Interviewer: The target is aminoacyl carrier protein 2 from Bradyrhizobium diazoefficiens.

Its sequence: MHNTAINVQNRVLSVVRSVLQQNAISADVHPESRLVDIGLSSMGMVELMLKVEAEFDLILPQFEITPENFRSVKAMERMILNQLGSGSG

The starting 80-residue minibinder: SIEEEIQKFLDALREKKKGLKEVLKQGPNPLADEFIRDIDTVLEIAEAGDEDPSLLFFKAAALAKRARRLLKEVAAEAAQ

Backbone model:
Amino acid sequence: MHNTAINVQNRVLSVVRSVLQQNAISADVHPESRLVDIGLSSMGMVELMLKVEAEFDLILPQFEITPENFRSVKAMERMILNQLGSGSG
Amino acid sequence: SIEEEIQKFLDALREKKKGLKEVLKQGPNPLADEFIRDIDTVLEIAEAGDEDPSLLFFKAAALAKRARRLLKEVAAEAAQ
């Protein structure tokens, strides 16, 4: 459980940092950082969503594409674990 | 403007819907069916005019790009 969760969180952090770099945003990102506060634009959020799907080989249901699920690395981690069916479940 | 960008993606959704319907002519595809329903929902929300523009942009842009990816995957499979 915790090893899988740590792996997902680190992978999401890496994706977020990549998107920030591509958008020339110099900010420290922690799992609970609110991405809108860091300055990620609406298009940047779309880029992030697409890169998360690619990273995890997922096709998210449209109802999961919400501001709540993409507000932070921790929120995305929770959503992704639910989608993968977490190996502990 | 955000309104112009939204319209761009709504137009893209209409285009992708046509492609998804062509996929369904080749045989059943539950994912294509789901994407068509999602596109119709986003278009209906846009027509209603009550959705926050930033949220509508996020929904429309994300769905358009995801539909494009699905259509590319289907085309690649057909080429095998």

Where do they meet?

Designer: The binder's third helix lies across a largely hydrophobic target patch including Met45, Val46, Met49, Leu50 and Ile65, bordered by polar Ser42, Glu53 and Gln62. Every structure and every effect on binding here comes from computation, not experiment.

Interviewer: The first round makes the binder substitutions F9L, L63V and R68I. Phe9 touches target Met43, Leu63 meets target Gln62, and Arg68 has no steady partner. What happens?

Designer: This is a far better predicted binder and becomes the current lead. The pose shifts: Leu9 meets target Ser42, Ile68 reaches target Leu50, and Val63 only grazes Gln62. Binder Glu5 gains hydrogen bonds to Ser42. The new packing and bonds probably help, but no substitution can take sole credit.

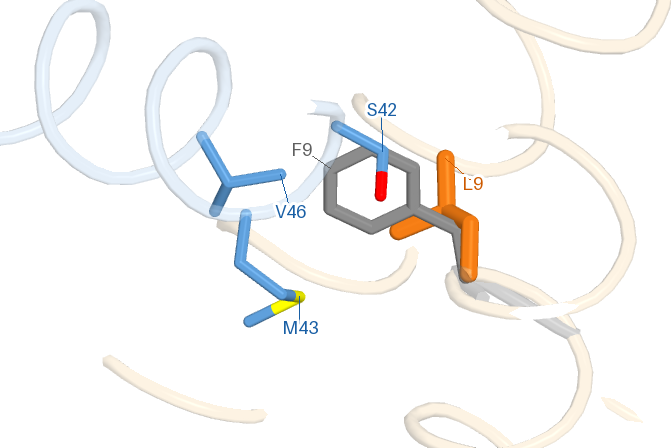
F9L near target Ser42, Met43 and Val46, old binder overlaid on the new pose, with the old side chain gray, the new orange and target residues blue. The close-ups each come from a single predicted structure, whose polar contacts are dashed; a bond that most other predictions lack is treated as absent in the text.

Interviewer: What about L9Y and V63S, where Leu9 touches target Ser42 and Val63 grazes target Gln62?

Designer: They give a far poorer predicted binder. Tyr9 meets target Met43 and Ser63 hydrogen-bonds to Gln62, but the pose moves and binder Glu5 loses its bonds to Ser42, plausibly the greater cost.

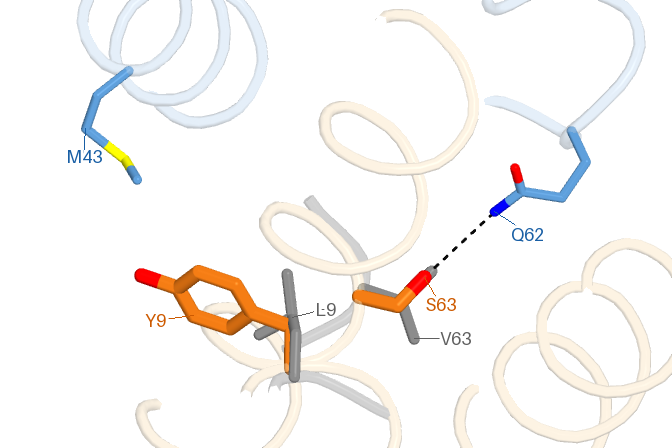
L9Y and V63S with target Met43 and Gln62, old binder overlaid on the new pose.

Interviewer: Next come A48E, S54A and V63L. Ala48 has no steady contact, while Ser54 and Val63 skim target Pro67 and Gln62, respectively.

Designer: The variant is a poorer predicted binder. Ala54 settles against Pro67, Leu63 still only skims Gln62, and Glu48 finds no partner. These contacts don't explain the decline.

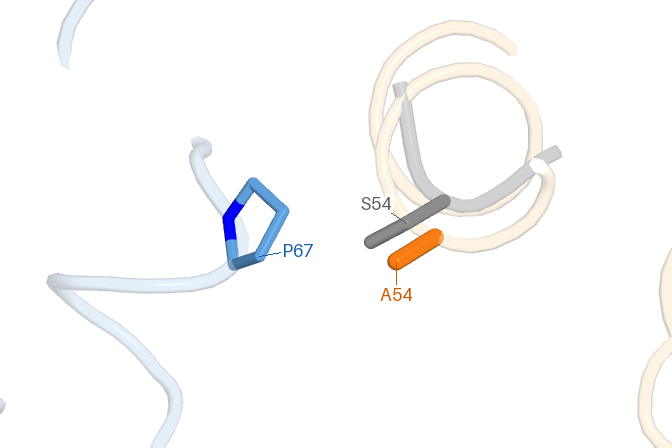
S54A beside target Pro67.

Interviewer: And L9S with R69I? Leu9 rests on target Ser42, while Arg69 forms a salt bridge with target Glu53 and touches target Ile59.

Designer: That makes a much poorer predicted binder. Ser9 hydrogen-bonds to Ser42, but binder Glu5 loses one bond there. Ile69 contacts target Leu50 and cannot keep the salt bridge. Either substitution could be responsible.

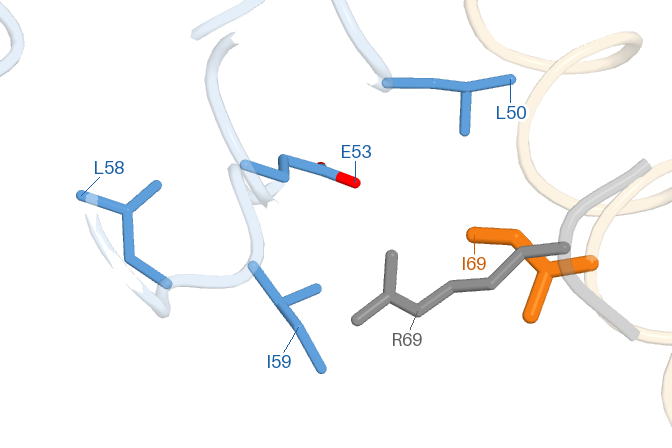
R69I among target Leu50, Glu53, Leu58 and Ile59.

Interviewer: D11E changes a residue with no steady target contact. Does it matter?

Designer: Yes, it is a poorer predicted binder. Glu11 has no partner either. Elsewhere, binder Leu55 leaves target Pro67 while new polar contacts form, so the cause is unclear.

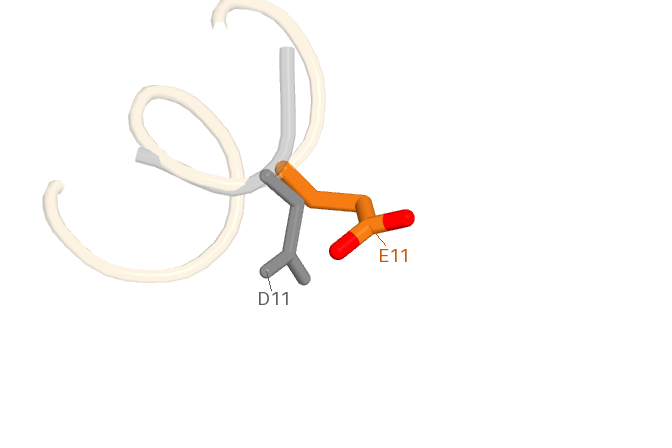
D11E, with no target residue close enough to draw.

Interviewer: Take E5F, S54Y and F58Y. Glu5 hydrogen-bonds to target Ser42, Ser54 skims target Pro67, and Phe58 nestles among target Met49, Ile65, Thr66, Pro67 and Phe70.

Designer: The result is a poorer predicted binder. Phe5 lies against target Ser41 and Ser42 but hydrogen-bonds only through its backbone. Tyr54 has no steady contact, and Tyr58 loses Phe70. The lost bonds may matter, as may a hydroxyl in greasy surroundings.

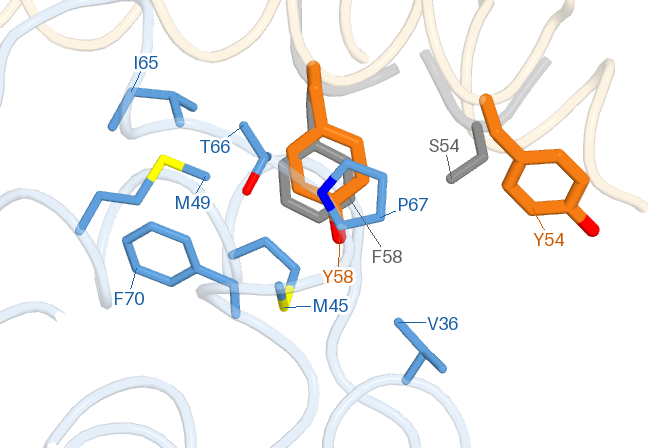
F58Y and S54Y with target Met49, Ile65, Pro67, Phe70 and their neighbors.

Interviewer: How do F57Y and A64L fare? Phe57 touches target Ser42 and Met45, and Ala64 touches target Val46.

Designer: Together they yield a better predicted binder, now the current lead. Tyr57 keeps both contacts, while Leu64 spans target Val46 and Met43. Leucine's longer hydrophobic reach is a plausible reason, though neither substitution is tested alone.

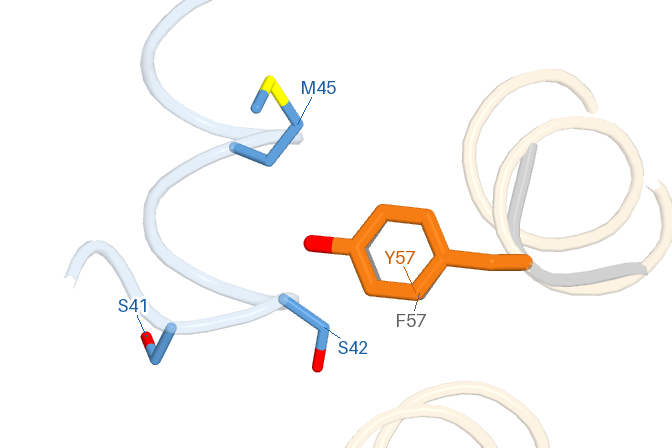
F57Y beside target Ser41, Ser42 and Met45.

Interviewer: R69N replaces the arginine that pairs with target Glu53 and touches target Ile59.

Designer: It is neither a better nor a poorer predicted binder, so the lead stays. Asn69 hydrogen-bonds to Glu53, suggesting that a neutral polar partner can stand in for the salt bridge.

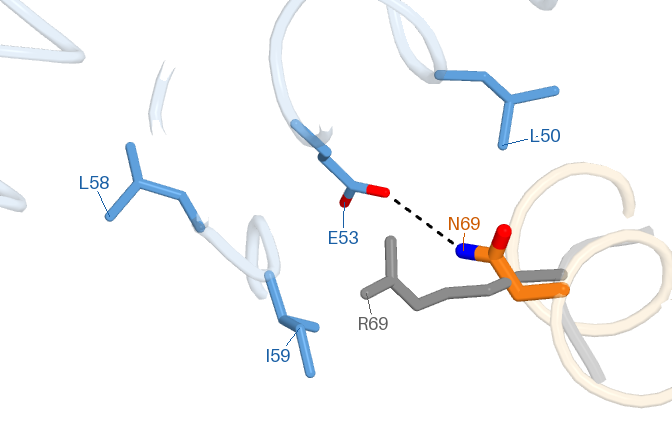
R69N with target Leu50, Glu53, Leu58 and Ile59.

Interviewer: What of Y57V, at the ring lying against target Ser42 and Met45?

Designer: Valine makes a poorer predicted binder. It scarcely reaches Ser42 and misses Met45, so it is probably too short to cover this surface.

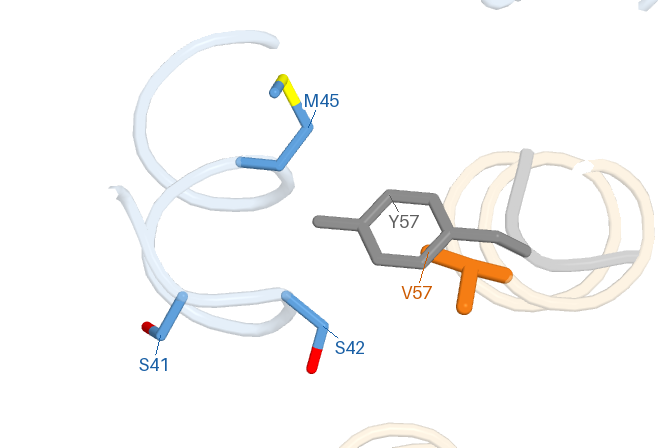
Y57V near target Ser41, Ser42 and Met45.

Interviewer: Binder Ala62 sits against target Gln62 and Ile65. What does A62M do?

Designer: It gives a comparable predicted binder and isn't kept. Met62 touches the same two residues, so the extra length apparently adds little.

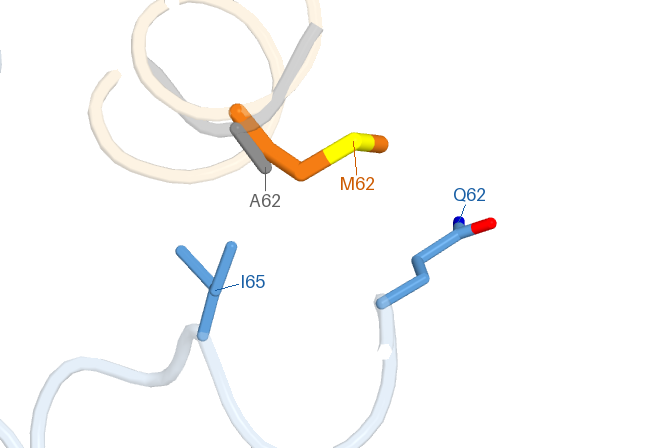
A62M against target Gln62 and Ile65.

Interviewer: Now S54M and K65Q. Ser54 skims target Pro67. Lys65 lies along target Met49, Leu50 and Ile65 and forms a salt bridge with target Glu53.

Designer: This one is a poorer predicted binder. Met54 packs against Pro67, and Gln65 keeps the hydrophobic contacts but offers Glu53 only a hydrogen bond. Losing the charge pair may be the cost, although Met54 could contribute.

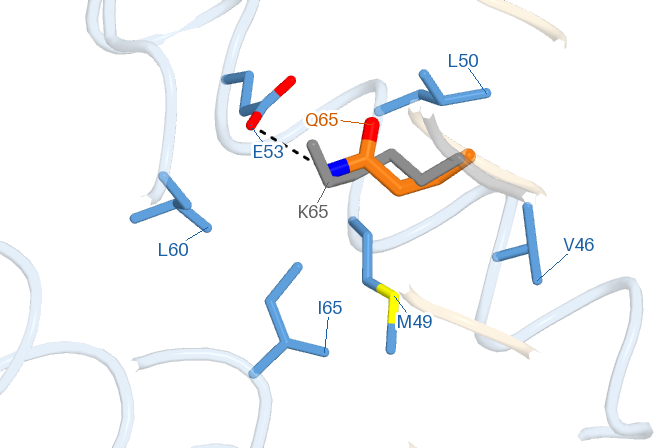
K65Q among target Val46, Met49, Leu50, Glu53, Leu60 and Ile65.

Interviewer: Consider S54K, Y57Q and F58M. Ser54 grazes target Pro67, Tyr57 covers target Ser42 and Met45, and Phe58 reaches from target Met45 and Met49 across to Phe70.

Designer: A poorer predicted binder emerges. Lys54 still only grazes Pro67, Gln57 trades packing for a hydrogen bond to Ser42, and Met58 loses both target methionines. Binder Glu5 also loses bonds. Flexible chains probably cover this patch less well than rings.

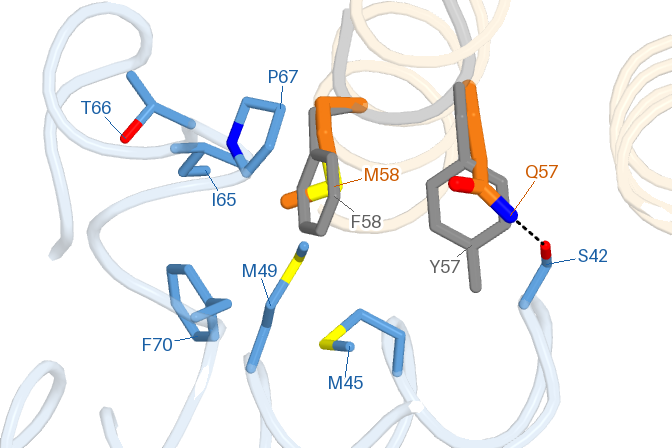
F58M and Y57Q with target Ser42, Met45, Met49, Phe70 and nearby residues.

Interviewer: And K21E, Y57F and R69E? Lys21 has no steady contact, Tyr57 touches target Ser42 and Met45, and Arg69 pairs with target Glu53.

Designer: The combination is a poorer predicted binder. Glu21 has no partner and Phe57 keeps the ring's contacts. Glu69 touches target Leu50 but puts negative charge near Glu53, so repulsion may contribute.

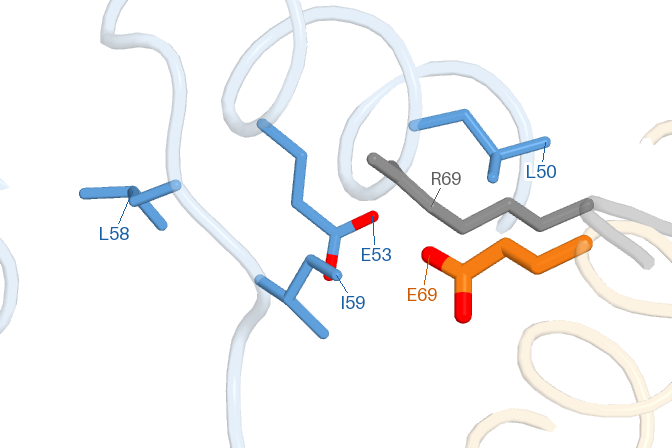
R69E near target Leu50, Glu53, Leu58 and Ile59.

Interviewer: L55D changes the leucine resting on target Pro67.

Designer: As a predicted binder it is about level, and the lead is unchanged. Asp55 hardly reaches Pro67, but binder Ser54 now packs there, perhaps compensating.

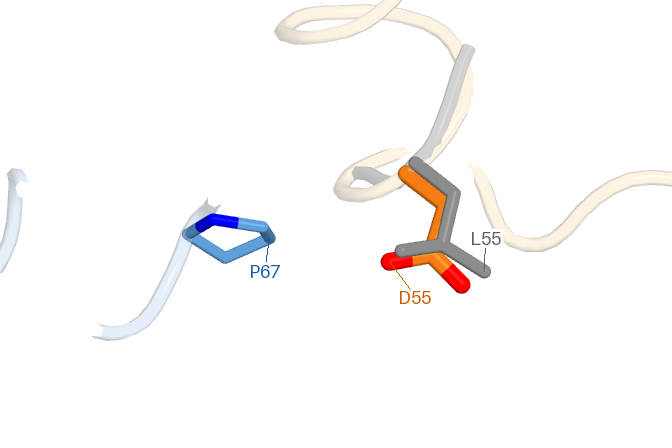
L55D beside target Pro67.

Interviewer: What about E5Q? Glu5 touches target Ser41 and hydrogen-bonds to the side chain and backbone of target Ser42.

Designer: Glutamine gives a poorer predicted binder. The same contacts persist, so they don't explain it. Possibly a charged carboxylate accepts those hydrogen bonds more strongly than a neutral amide.

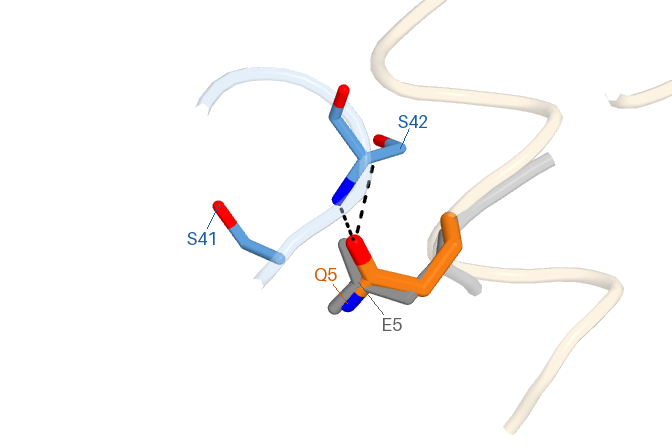
E5Q with target Ser41 and Ser42.

Interviewer: This round combines K8I, F58I and A62T. Lys8 brushes target Ser42 and Met43, Phe58 spans the patch from target Met45 to Phe70, and Ala62 meets target Gln62 and Ile65.

Designer: It is a far poorer predicted binder. Ile8 packs against Met43 and Thr62 keeps alanine's partners, but Ile58 retains only target Ile65 and Pro67. Losing the ring's broad coverage is the likeliest cause, though it isn't isolated.

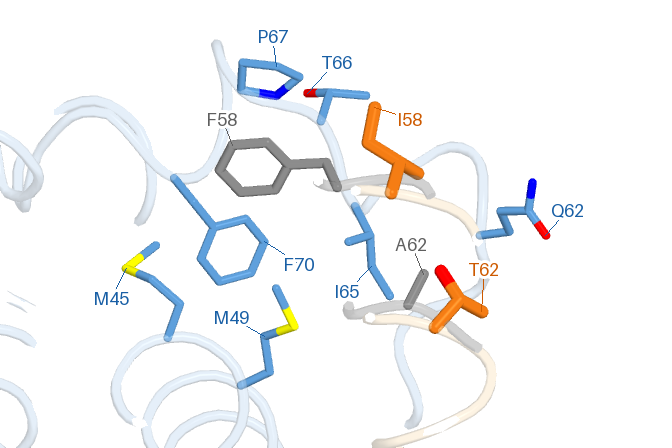
F58I and A62T with target Met45, Met49, Gln62, Ile65, Thr66, Pro67 and Phe70.

Interviewer: Binder Arg66 hydrogen-bonds to target Gln62. What follows from R66D?

Designer: A better predicted binder, which becomes the current lead. Asp66 keeps a bond to Gln62, and binder Asp38 adds another. That extra bond may outweigh placing Asp66 near the like-charged target Glu53.

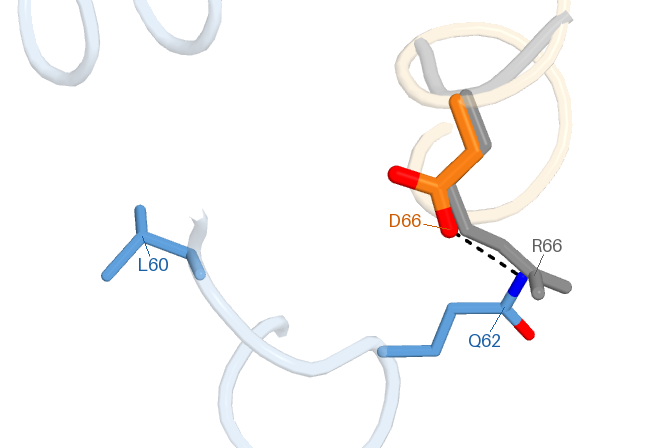
R66D near target Leu60 and Gln62.

Interviewer: Then E5K, L64F and I68L. Glu5 bonds to target Ser42, Leu64 covers target Met43 and Val46, and Ile68 touches target Leu50.

Designer: These produce a poorer predicted binder. Lys5 bonds to the backbone of target Leu40 but holds Ser42 only through its own backbone. Phe64 keeps leucine's partners, while Leu68 merely brushes Val46 and Leu50. Lost bonds and looser packing could both count.

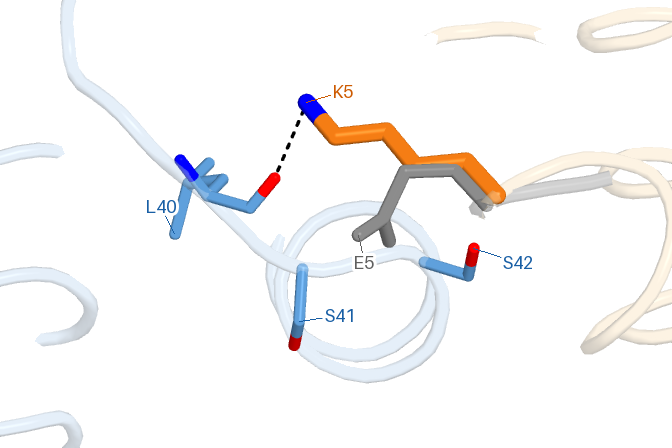
E5K with target Leu40, Ser41 and Ser42.

Interviewer: How about E5Q, A61F and R69K? Glu5 bonds to target Ser42, Ala61 touches target Met49, and Arg69 contacts target Glu53 and Ile59.

Designer: That design is a much poorer predicted binder. Lys69 keeps the salt bridge, and Phe61 spreads over target Ser42, Met45, Val46 and Met49. Gln5 nearly loses Ser42, and binder Tyr57 no longer packs there. Since E5Q alone preserves its contacts, the bulky Phe61 may be crowding its neighbors away.

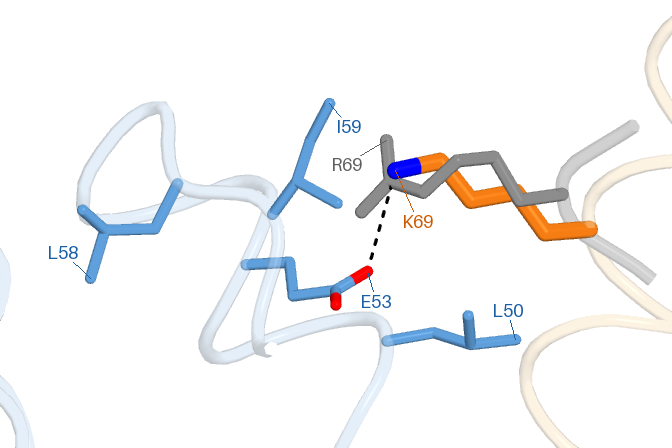
R69K among target Leu50, Glu53, Leu58 and Ile59.

Interviewer: Which design comes out best overall?

Designer: The one carrying F9L, F57Y, L63V, A64L, R66D and R68I. It is a far better predicted binder than the start, with a confidently modelled interface.

Its sequence: SIEEEIQKLLDALREKKKGLKEVLKQGPNPLADEFIRDIDTVLEIAEAGDEDPSLLYFKAAAVLKDAIRLLKEVAAEAAQ

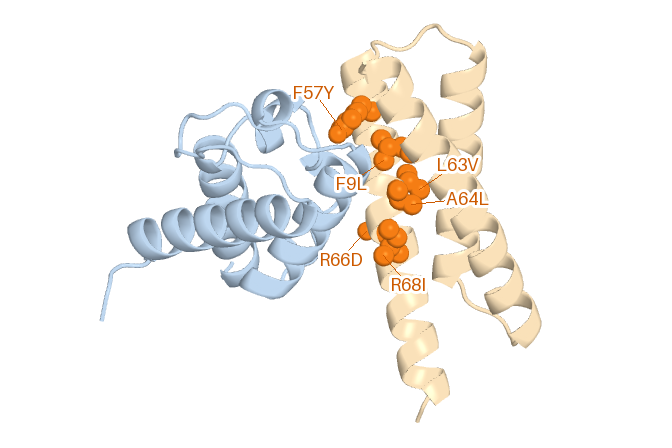
The final complex, target pale blue and binder pale orange, with side chains that differ from the start as orange spheres.

Interviewer: So what does this target want from a binder?

Designer: The predictions favor a hydrophobic center with polar edges. That means aromatic rings at binder positions 57 and 58, covering target Met45, Met49 and Phe70, with a small Ala61 beside them. Leu9, Leu64 and Ile68 extend the packing, though their support comes from combined substitutions.

At the edges, they favor Glu5 for target Ser42, Asp66 for target Gln62, and Lys65 for target Glu53, joined by arginine or asparagine at binder position 69. They disfavor replacing Glu5, removing either ring, adding bulk at 61, or putting isoleucine or glutamate at 69, with the caution that most of those changes come bundled with others.